Researcher: The binder is an antibody Fv covering a largely helical face, with neighbouring loops, of a DM2 domain-containing protein from Limnohabitans sp. 2KL-51.

The target sequence: MDGNSRLLIPSIPLSLVVGEMPLTRIEVVSKIWTYVKKHDLQDKTDRRCIISDNKLFAIFGKPKVTMFEMAGLIGKHLK

The starting Fv: VH: QVQLVQSGGGLVKPGGSLRLSCAASGFTFKNAFMSWIRQAPGKGLEWVSDIDLFGDSKEYADFVKGRLTISRDNVKNSMYLHMNSLRVEDTAVYYCARSNEVFDVWGQGTLVTVSA VL: EIVMTQSPGTLSLSPGETATLSCRASQMIDKDKFAWYQQRRGQAPRLLIYGASSRATDTPDRFRGSGSGTDFILTISRLEPEDFAVYYCQYLYNNRWTFGQGTKLEIK

Computed backbone of the complex, before any changes:
């Protein structure tokens, strides 16, 4: 999982959250977490979990995702 | 190059306090989730705590709740474990780690000994 | 809650042999969240295998992970002196990290 220095191109669904500019995987994770905080998408009982809105569901494919599994789920959205 | 360097361990009496430090280099620290893992002498690995990128979403193992506090300083590229009300069973080597579905970078470990 | 049980507890072999280490989960698990770690004496653990079968950076190709469901295997071919260490399996479930108890691979 050491692709943190390579610039990758986000898919259309991912770009709606992180923008269209090439960026590293770790930058994507950071931007998604910022989006989660801004839109108050953390689970109330475990704030390390994300409750997907429509945009995040298009990326994750799941209604609920942990902060740690995010990096694995975004892999298919970066090329 | 990517590394985590730890400090702050030592010997303390039961009920005492310590602060463990973990300094990061070679990667963008503010973009990484971080964790603490411990290992009692001769025993296996135990997860202790996690912290999000911003330092406000935190979690702790049940055996340390109320006694340990995780924090981070993204300007200094450092993470801390504030340990209070220490018990003999807290004696362990404490590791900091970068966490991303796995623990892919580990510090060298810091020994905390709690003994009367 | 998931319990990860490793076997054997201790495995005694000679350099050049093949080691087979087992990790069993108490229920079906997502292999993408399963990992193996190596800990040499006096050192911090290091990631060996992630996603059950993918080698981490700097993991020699003699280390092979396999398995799914409840049963996971680490195979180490052509054992080198530096491979005699403790191995831990690990799983991430619902934001909680669980380690197996470890398998000590020691020189016969």
């Amino acid at each position: 999982m050491d692709g943190n220095s390579r610039l990758l191109i986000p898919s259309i669904p991912l770009s709606l959250v992180v923008g269209e500019m090439p960026l590293t995987r770790i930058e994507v994770v950071s931007k998604i977490w910022t989006y989660v905080k801004k839109h108050d998408l953390q689970d109330k009982t475990d704030r390390r979990c994300i409750i997907s809105d429509n945009k995040l569901f298009a990326i994750f494919g799941k209604p609920k995702v942990t902060m740690f599994e995010m990096a694995g789920l975004i892999g298919k959205h970066l090329k | 190059q990517v590394q985590l360097v730890q400090s702050g361990g030592g010997l303390v009496k039961p009920g005492g306090s310590l602060r463990l430090s973990c300094a990061a280099s070679g990667f963008t620290f503010k973009n990484a989730f971080m964790s603490w893992i411990r290992q009692a002498p001769g025993k296996g690995l135990e997860w202790v705590s996690d912290i999000d990128l911003f330092g406000d979403s935190k979690e702790y193992a049940d055996f340390v709740k109320g006694r340990l506090t995780i924090s981070r300083d993204n300007v200094k590229n450092s993470m801390y474990l504030h340990m209070n009300s220490l018990r003999v069973e807290d004696t362990a080597v404490y590791y900091c780690a970068r966490s991303n579905e796995v623990f892919d970078v580990w510090g060298q470990g810091t020994l905390v000994t709690v003994s009367a | 809650e998931i319990v990860m049980t490793q076997s054997p507890g201790t495995l005694s072999l000679s350099p050049g042999e093949t080691a087979t280490l087992s990790c069993r989960a108490s229920q079906m698990i997502d292999k993408d969240k399963f990992a193996w770690y190596q800990q040499r004496r006096g050192q911090a653990p290091r990631l060996l295998i992630y996603g059950a079968s993918s080698r981490a950076t700097d993991t020699p190709d003699r280390f092979r992970g396999s398995g799914s469901g409840t049963d996971f295997i680490l195979t180490i071919s052509r054992l080198e002196p530096e491979d005699f260490a403790v191995y831990y399996c690990q799983y991430l479930y619902n934001n909680r990290w669980t380690f197996g108890q470890g398998t000590k691979l020691e020189i016969k």

How do the two meet?

Modeller: The heavy chain (HC) lies across the target's W33, K37 and R48, and joins the light chain (LC) around F68. Numbering is sequential along each chain, and residues without HC or LC are the target's. All structures and outcomes here come from computation, with no affinity measured. Each step is compared with the template, the best design so far.

Researcher: Does the HC E101->Q variant hold on to the target more tightly?

Modeller: Seemingly not; its predicted grip loosens. HC E101, in CDR-H3, rests against E69 and makes a backbone hydrogen bond with F68. Glutamine could keep that bond, yet the variant finds no reliable placement, so the contacts leave the loss unexplained.

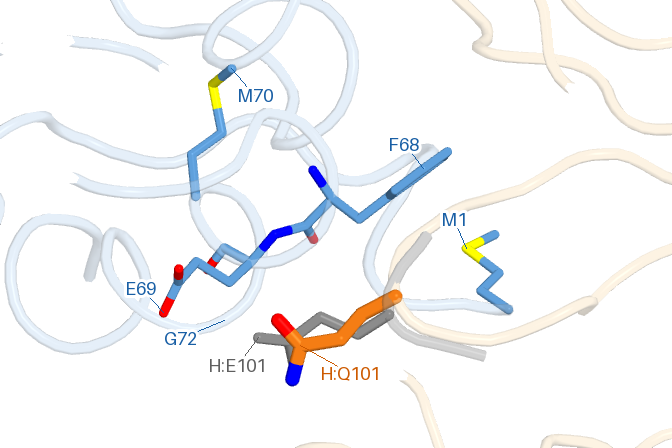
HC E101->Q near F68, E69 and G72, with the old side chain gray, the new one orange and target residues blue. Throughout, dashed lines are the polar contacts of just the one model drawn; the text follows the consensus of the predictions, so the two can differ.

Researcher: Is the HC N100->L variant predicted to bind more strongly?

Modeller: Yes, it appears to, and it becomes the template. This CDR-H3 asparagine only grazes M1, F68 and A71, whereas leucine settles against A71. A nonpolar side chain probably suits alanine's methyl group better than an amide does.

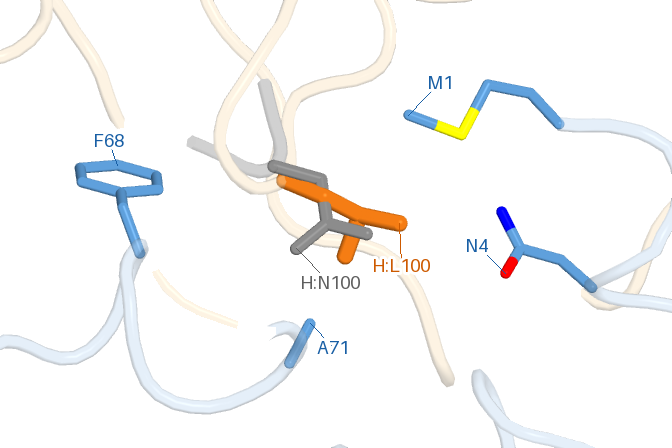
HC N100->L with M1, N4, F68 and A71.

Researcher: What is the expected outcome of HC D52->S?

Modeller: Probably diminished binding. HC D52, in CDR-H2, hydrogen-bonds to W33, lies against it and M67, and forms a salt bridge with K37. Serine is shorter and uncharged, so it cannot supply that bridge, and the variant's placement becomes uncertain.

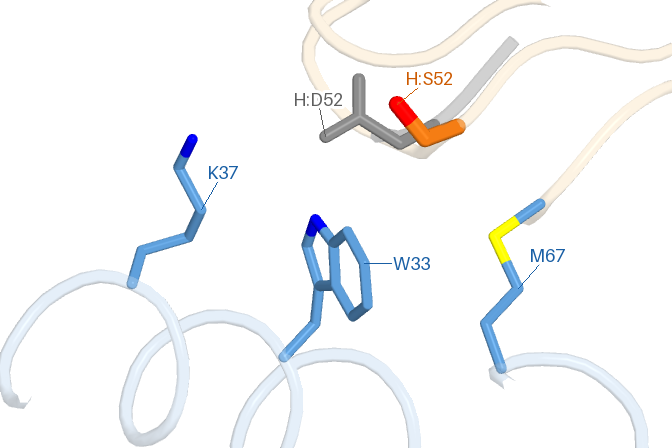
HC D52->S beside W33, K37 and M67.

Researcher: Does HC L100->F tighten the hold?

Modeller: Seemingly not; the modelled grip stays similar, so leucine remains. Phenylalanine keeps the A71 contact and also reaches I26. The site apparently accepts a larger hydrophobic group without rewarding it.

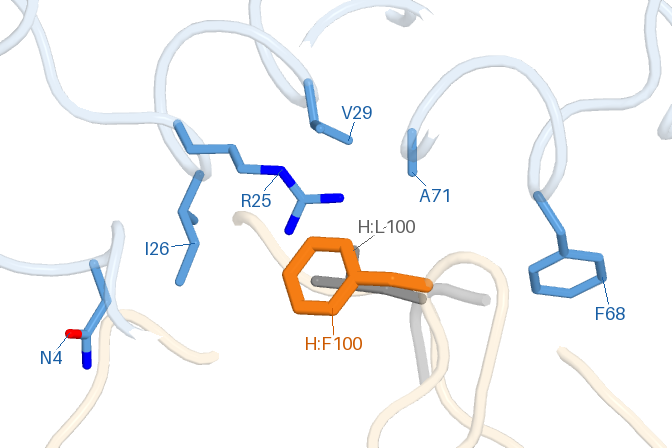
HC L100->F among I26, V29, F68 and A71.

Researcher: With HC L100 in place, is HC E101->Q predicted to bind more strongly?

Modeller: No, it appears comparable, and the template stands. Here the glutamate only brushes F68, E69 and G72. Glutamine adds a hydrogen bond to the G72 backbone, but LC contacts with D2 and F68 disappear, perhaps offsetting it. The same mutation can fare differently once its neighbour changes.

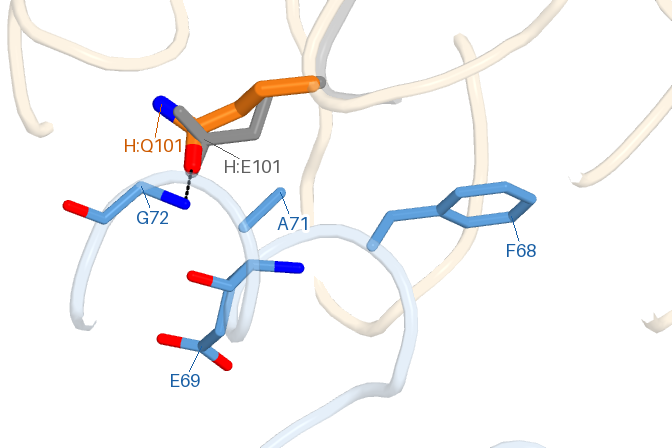
HC E101->Q near F68, E69, A71 and G72.

Researcher: What should we expect from HC D52->N?

Modeller: Probably weaker binding. Asparagine nearly matches aspartate in shape, yet it keeps no lasting contact with W33, K37 or M67, and the Fv sits differently. Together with the serine result, this suggests that the negative charge matters.

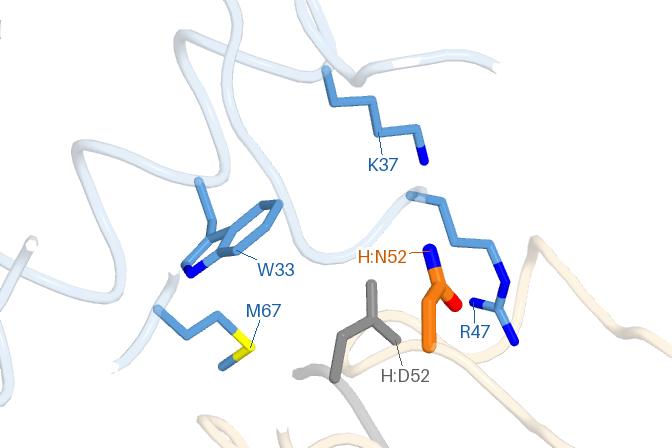
HC D52->N with W33, K37, R47 and M67.

Researcher: Does the HC D50->I variant grip more tightly?

Modeller: Seemingly not; its predicted grip loosens sharply. HC D50, also in CDR-H2, forms a salt bridge with R48 and touches F68. Isoleucine might suit the aromatic ring, but it offers the arginine no countercharge, which may be why no dependable complex emerges.

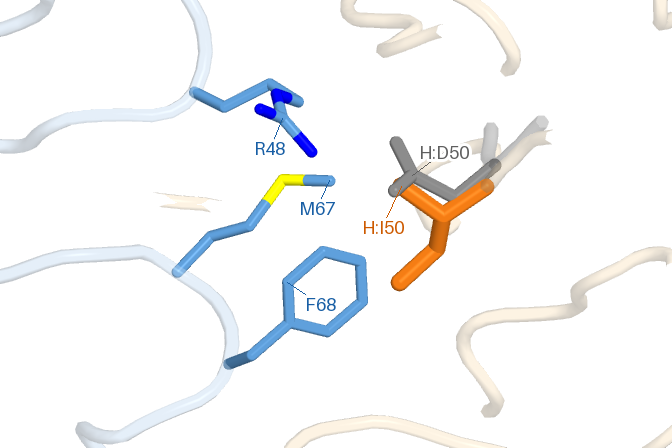
HC D50->I laid onto the template's pose, with R48, M67 and F68.

Researcher: Is HC E59->Q predicted to strengthen binding?

Modeller: No, it appears to weaken it, and the binding position becomes unclear. HC E59 lies against R48 without a salt bridge. Glutamine preserves its size, so I infer that the charge helps near this arginine even without direct pairing.

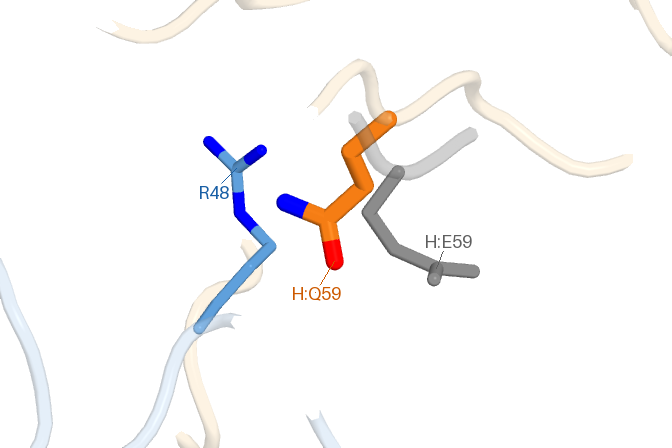
HC E59->Q next to R48.

Researcher: What is the expected outcome of HC E101->D?

Modeller: Probably much improved binding, and this becomes the template. Aspartate sits against G72, where glutamate makes only glancing contact. HC F27 and HC N31 also come to touch I26, while LC N95 loses a backbone hydrogen bond to R48. The shorter side chain may let the loop seat better, though these contacts hardly explain so large a gain.

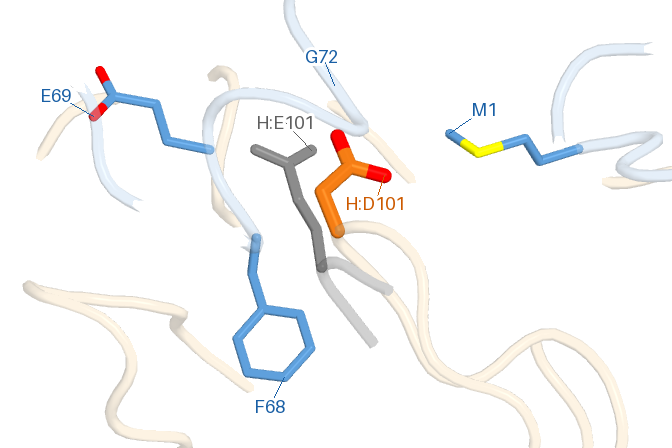
HC E101->D with M1, F68, E69 and G72.

Researcher: Does LC N95->R give a tighter hold?

Modeller: Seemingly not; the computed grip is far looser, with no trustworthy placement. LC N95, in CDR-L3, nestles among R48, T66 and F68 and hydrogen-bonds to the backbone of R48 and F68. Arginine probably crowds that space and brings positive charge close to R48.

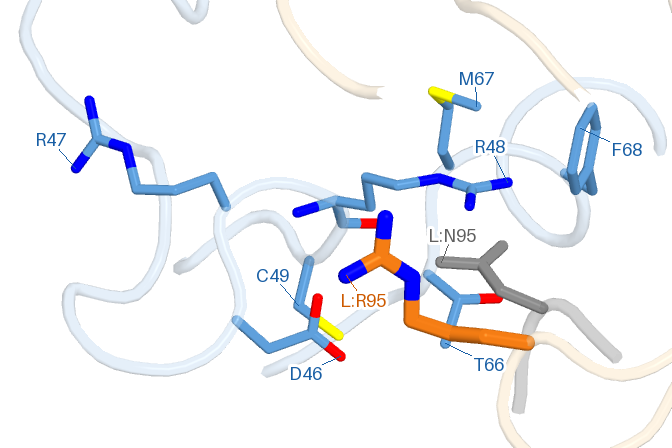
LC N95->R laid onto the template's pose, near R47, R48, T66 and F68.

Researcher: Is the HC L100->D variant predicted to bind more strongly?

Modeller: No, it appears to bind far more weakly. Leucine's contact with A71 gives way to an unsettled complex. Burying a carboxylate against nonpolar surface is costly, which would fit both leucine and phenylalanine doing well here.

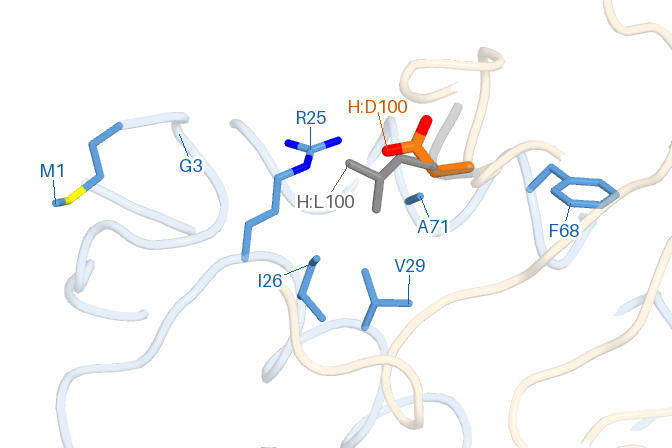
HC L100->D near R25, I26, V29, F68 and A71.

Researcher: What is expected of HC S57->E?

Modeller: Probably improved binding, so the template takes it up. In the template, this CDR-H2 serine simply touches R48. Glutamate forms a salt bridge with K37, hydrogen-bonds to Q42 and lies along R47, a good match of length and charge to this basic patch. Elsewhere, HC D101 gains a hydrogen bond to the G72 backbone, and LC N95 recovers its backbone bond to R48.

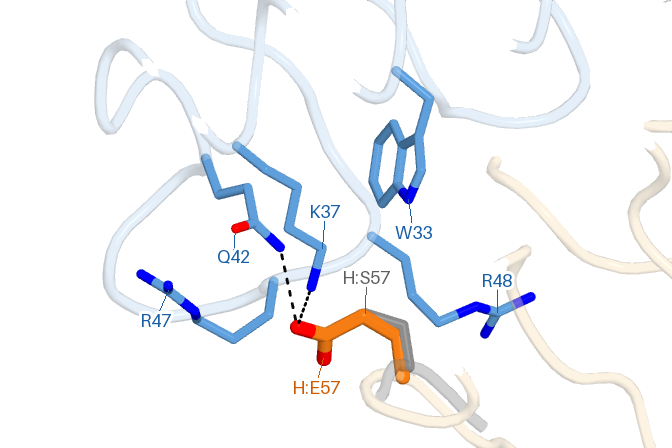
HC S57->E among K37, Q42, R47 and R48.

Researcher: Does the LC L92->R variant hold on more tightly?

Modeller: Seemingly not; its predicted grip slackens. Both side chains touch F68 from CDR-L3, but with arginine the hydrogen bond from HC D101 to G72 is lost. A compact nonpolar group probably fits the ring better than a long charged one.

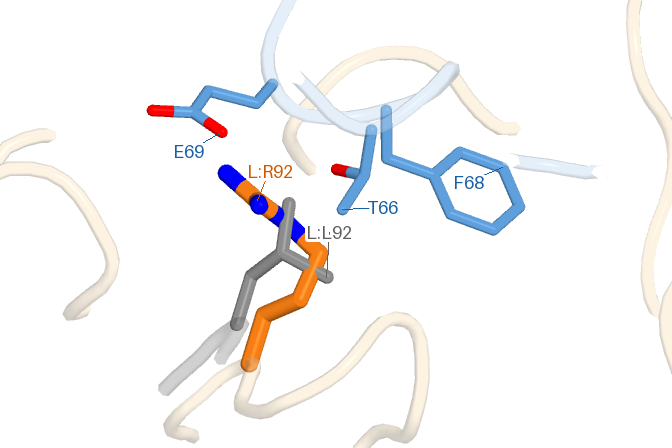
LC L92->R beside T66, F68 and E69.

Researcher: Is HC D101->E predicted to bind more strongly in this template?

Modeller: No, it appears weaker. Glutamate touches E69 and G72 but gives up aspartate's A71 contact and its hydrogen bond to the G72 backbone. Since the charge is the same, length is the likely cause.

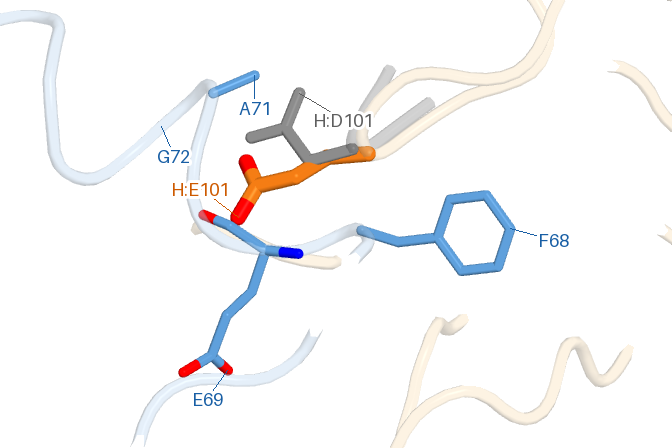
HC D101->E with F68, E69, A71 and G72.

Researcher: What is the expected outcome of HC E57->D?

Modeller: Probably diminished binding, so glutamate stays. Aspartate keeps the K37 salt bridge and the Q42 hydrogen bond but no longer reaches R47, and HC D52 loses touch with M67. Here the extra methylene seems useful.

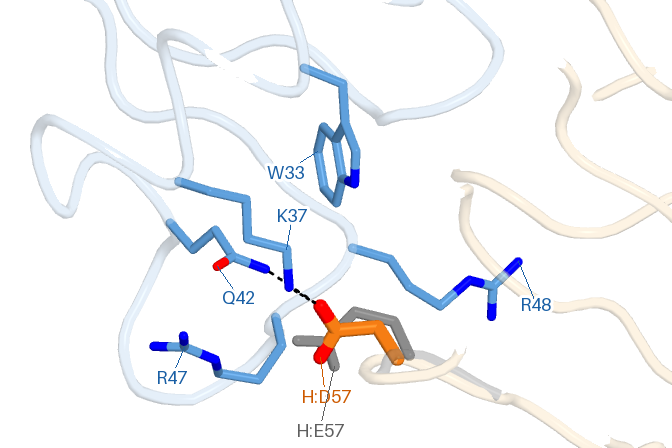
HC E57->D near K37, Q42, R47 and R48.

Researcher: Which design comes out best overall?

Modeller: The one carrying HC S57->E/N100->L/E101->D. Its modelled interface is confident, and it is predicted to bind far better than the starting Fv.

Its sequence: VH: QVQLVQSGGGLVKPGGSLRLSCAASGFTFKNAFMSWIRQAPGKGLEWVSDIDLFGDEKEYADFVKGRLTISRDNVKNSMYLHMNSLRVEDTAVYYCARSLDVFDVWGQGTLVTVSA VL: EIVMTQSPGTLSLSPGETATLSCRASQMIDKDKFAWYQQRRGQAPRLLIYGASSRATDTPDRFRGSGSGTDFILTISRLEPEDFAVYYCQYLYNNRWTFGQGTKLEIK

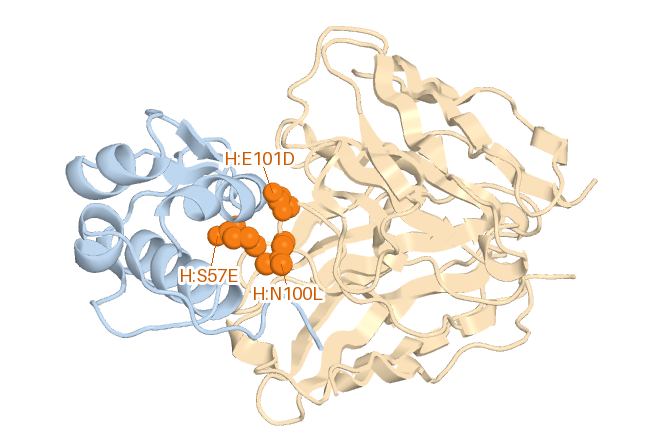
The whole final complex, with the target pale blue, the binder pale orange and side chains that differ from the start as orange spheres.

Researcher: What does this target want from a binder?

Modeller: The predictions favor an acidic CDR-H2 facing the basic patch: HC D50 and HC E59 at R48, and HC D52 and the longer HC E57 at K37. In CDR-H3 they favor a hydrophobic residue at HC 100 against A71, with leucine sufficient, and a short aspartate at HC 101 beside G72. Around F68, they favor nonpolar LC L92 and the small, hydrogen-bonding LC N95. HC F33, HC F54 and LC W97 provide aromatic contacts around W33 and F68, though no step tests them. The changes to avoid, on these predictions, are neutralizing HC D50, HC D52 or HC E59, placing an acid at HC 100, and putting arginine at LC 92 or LC 95.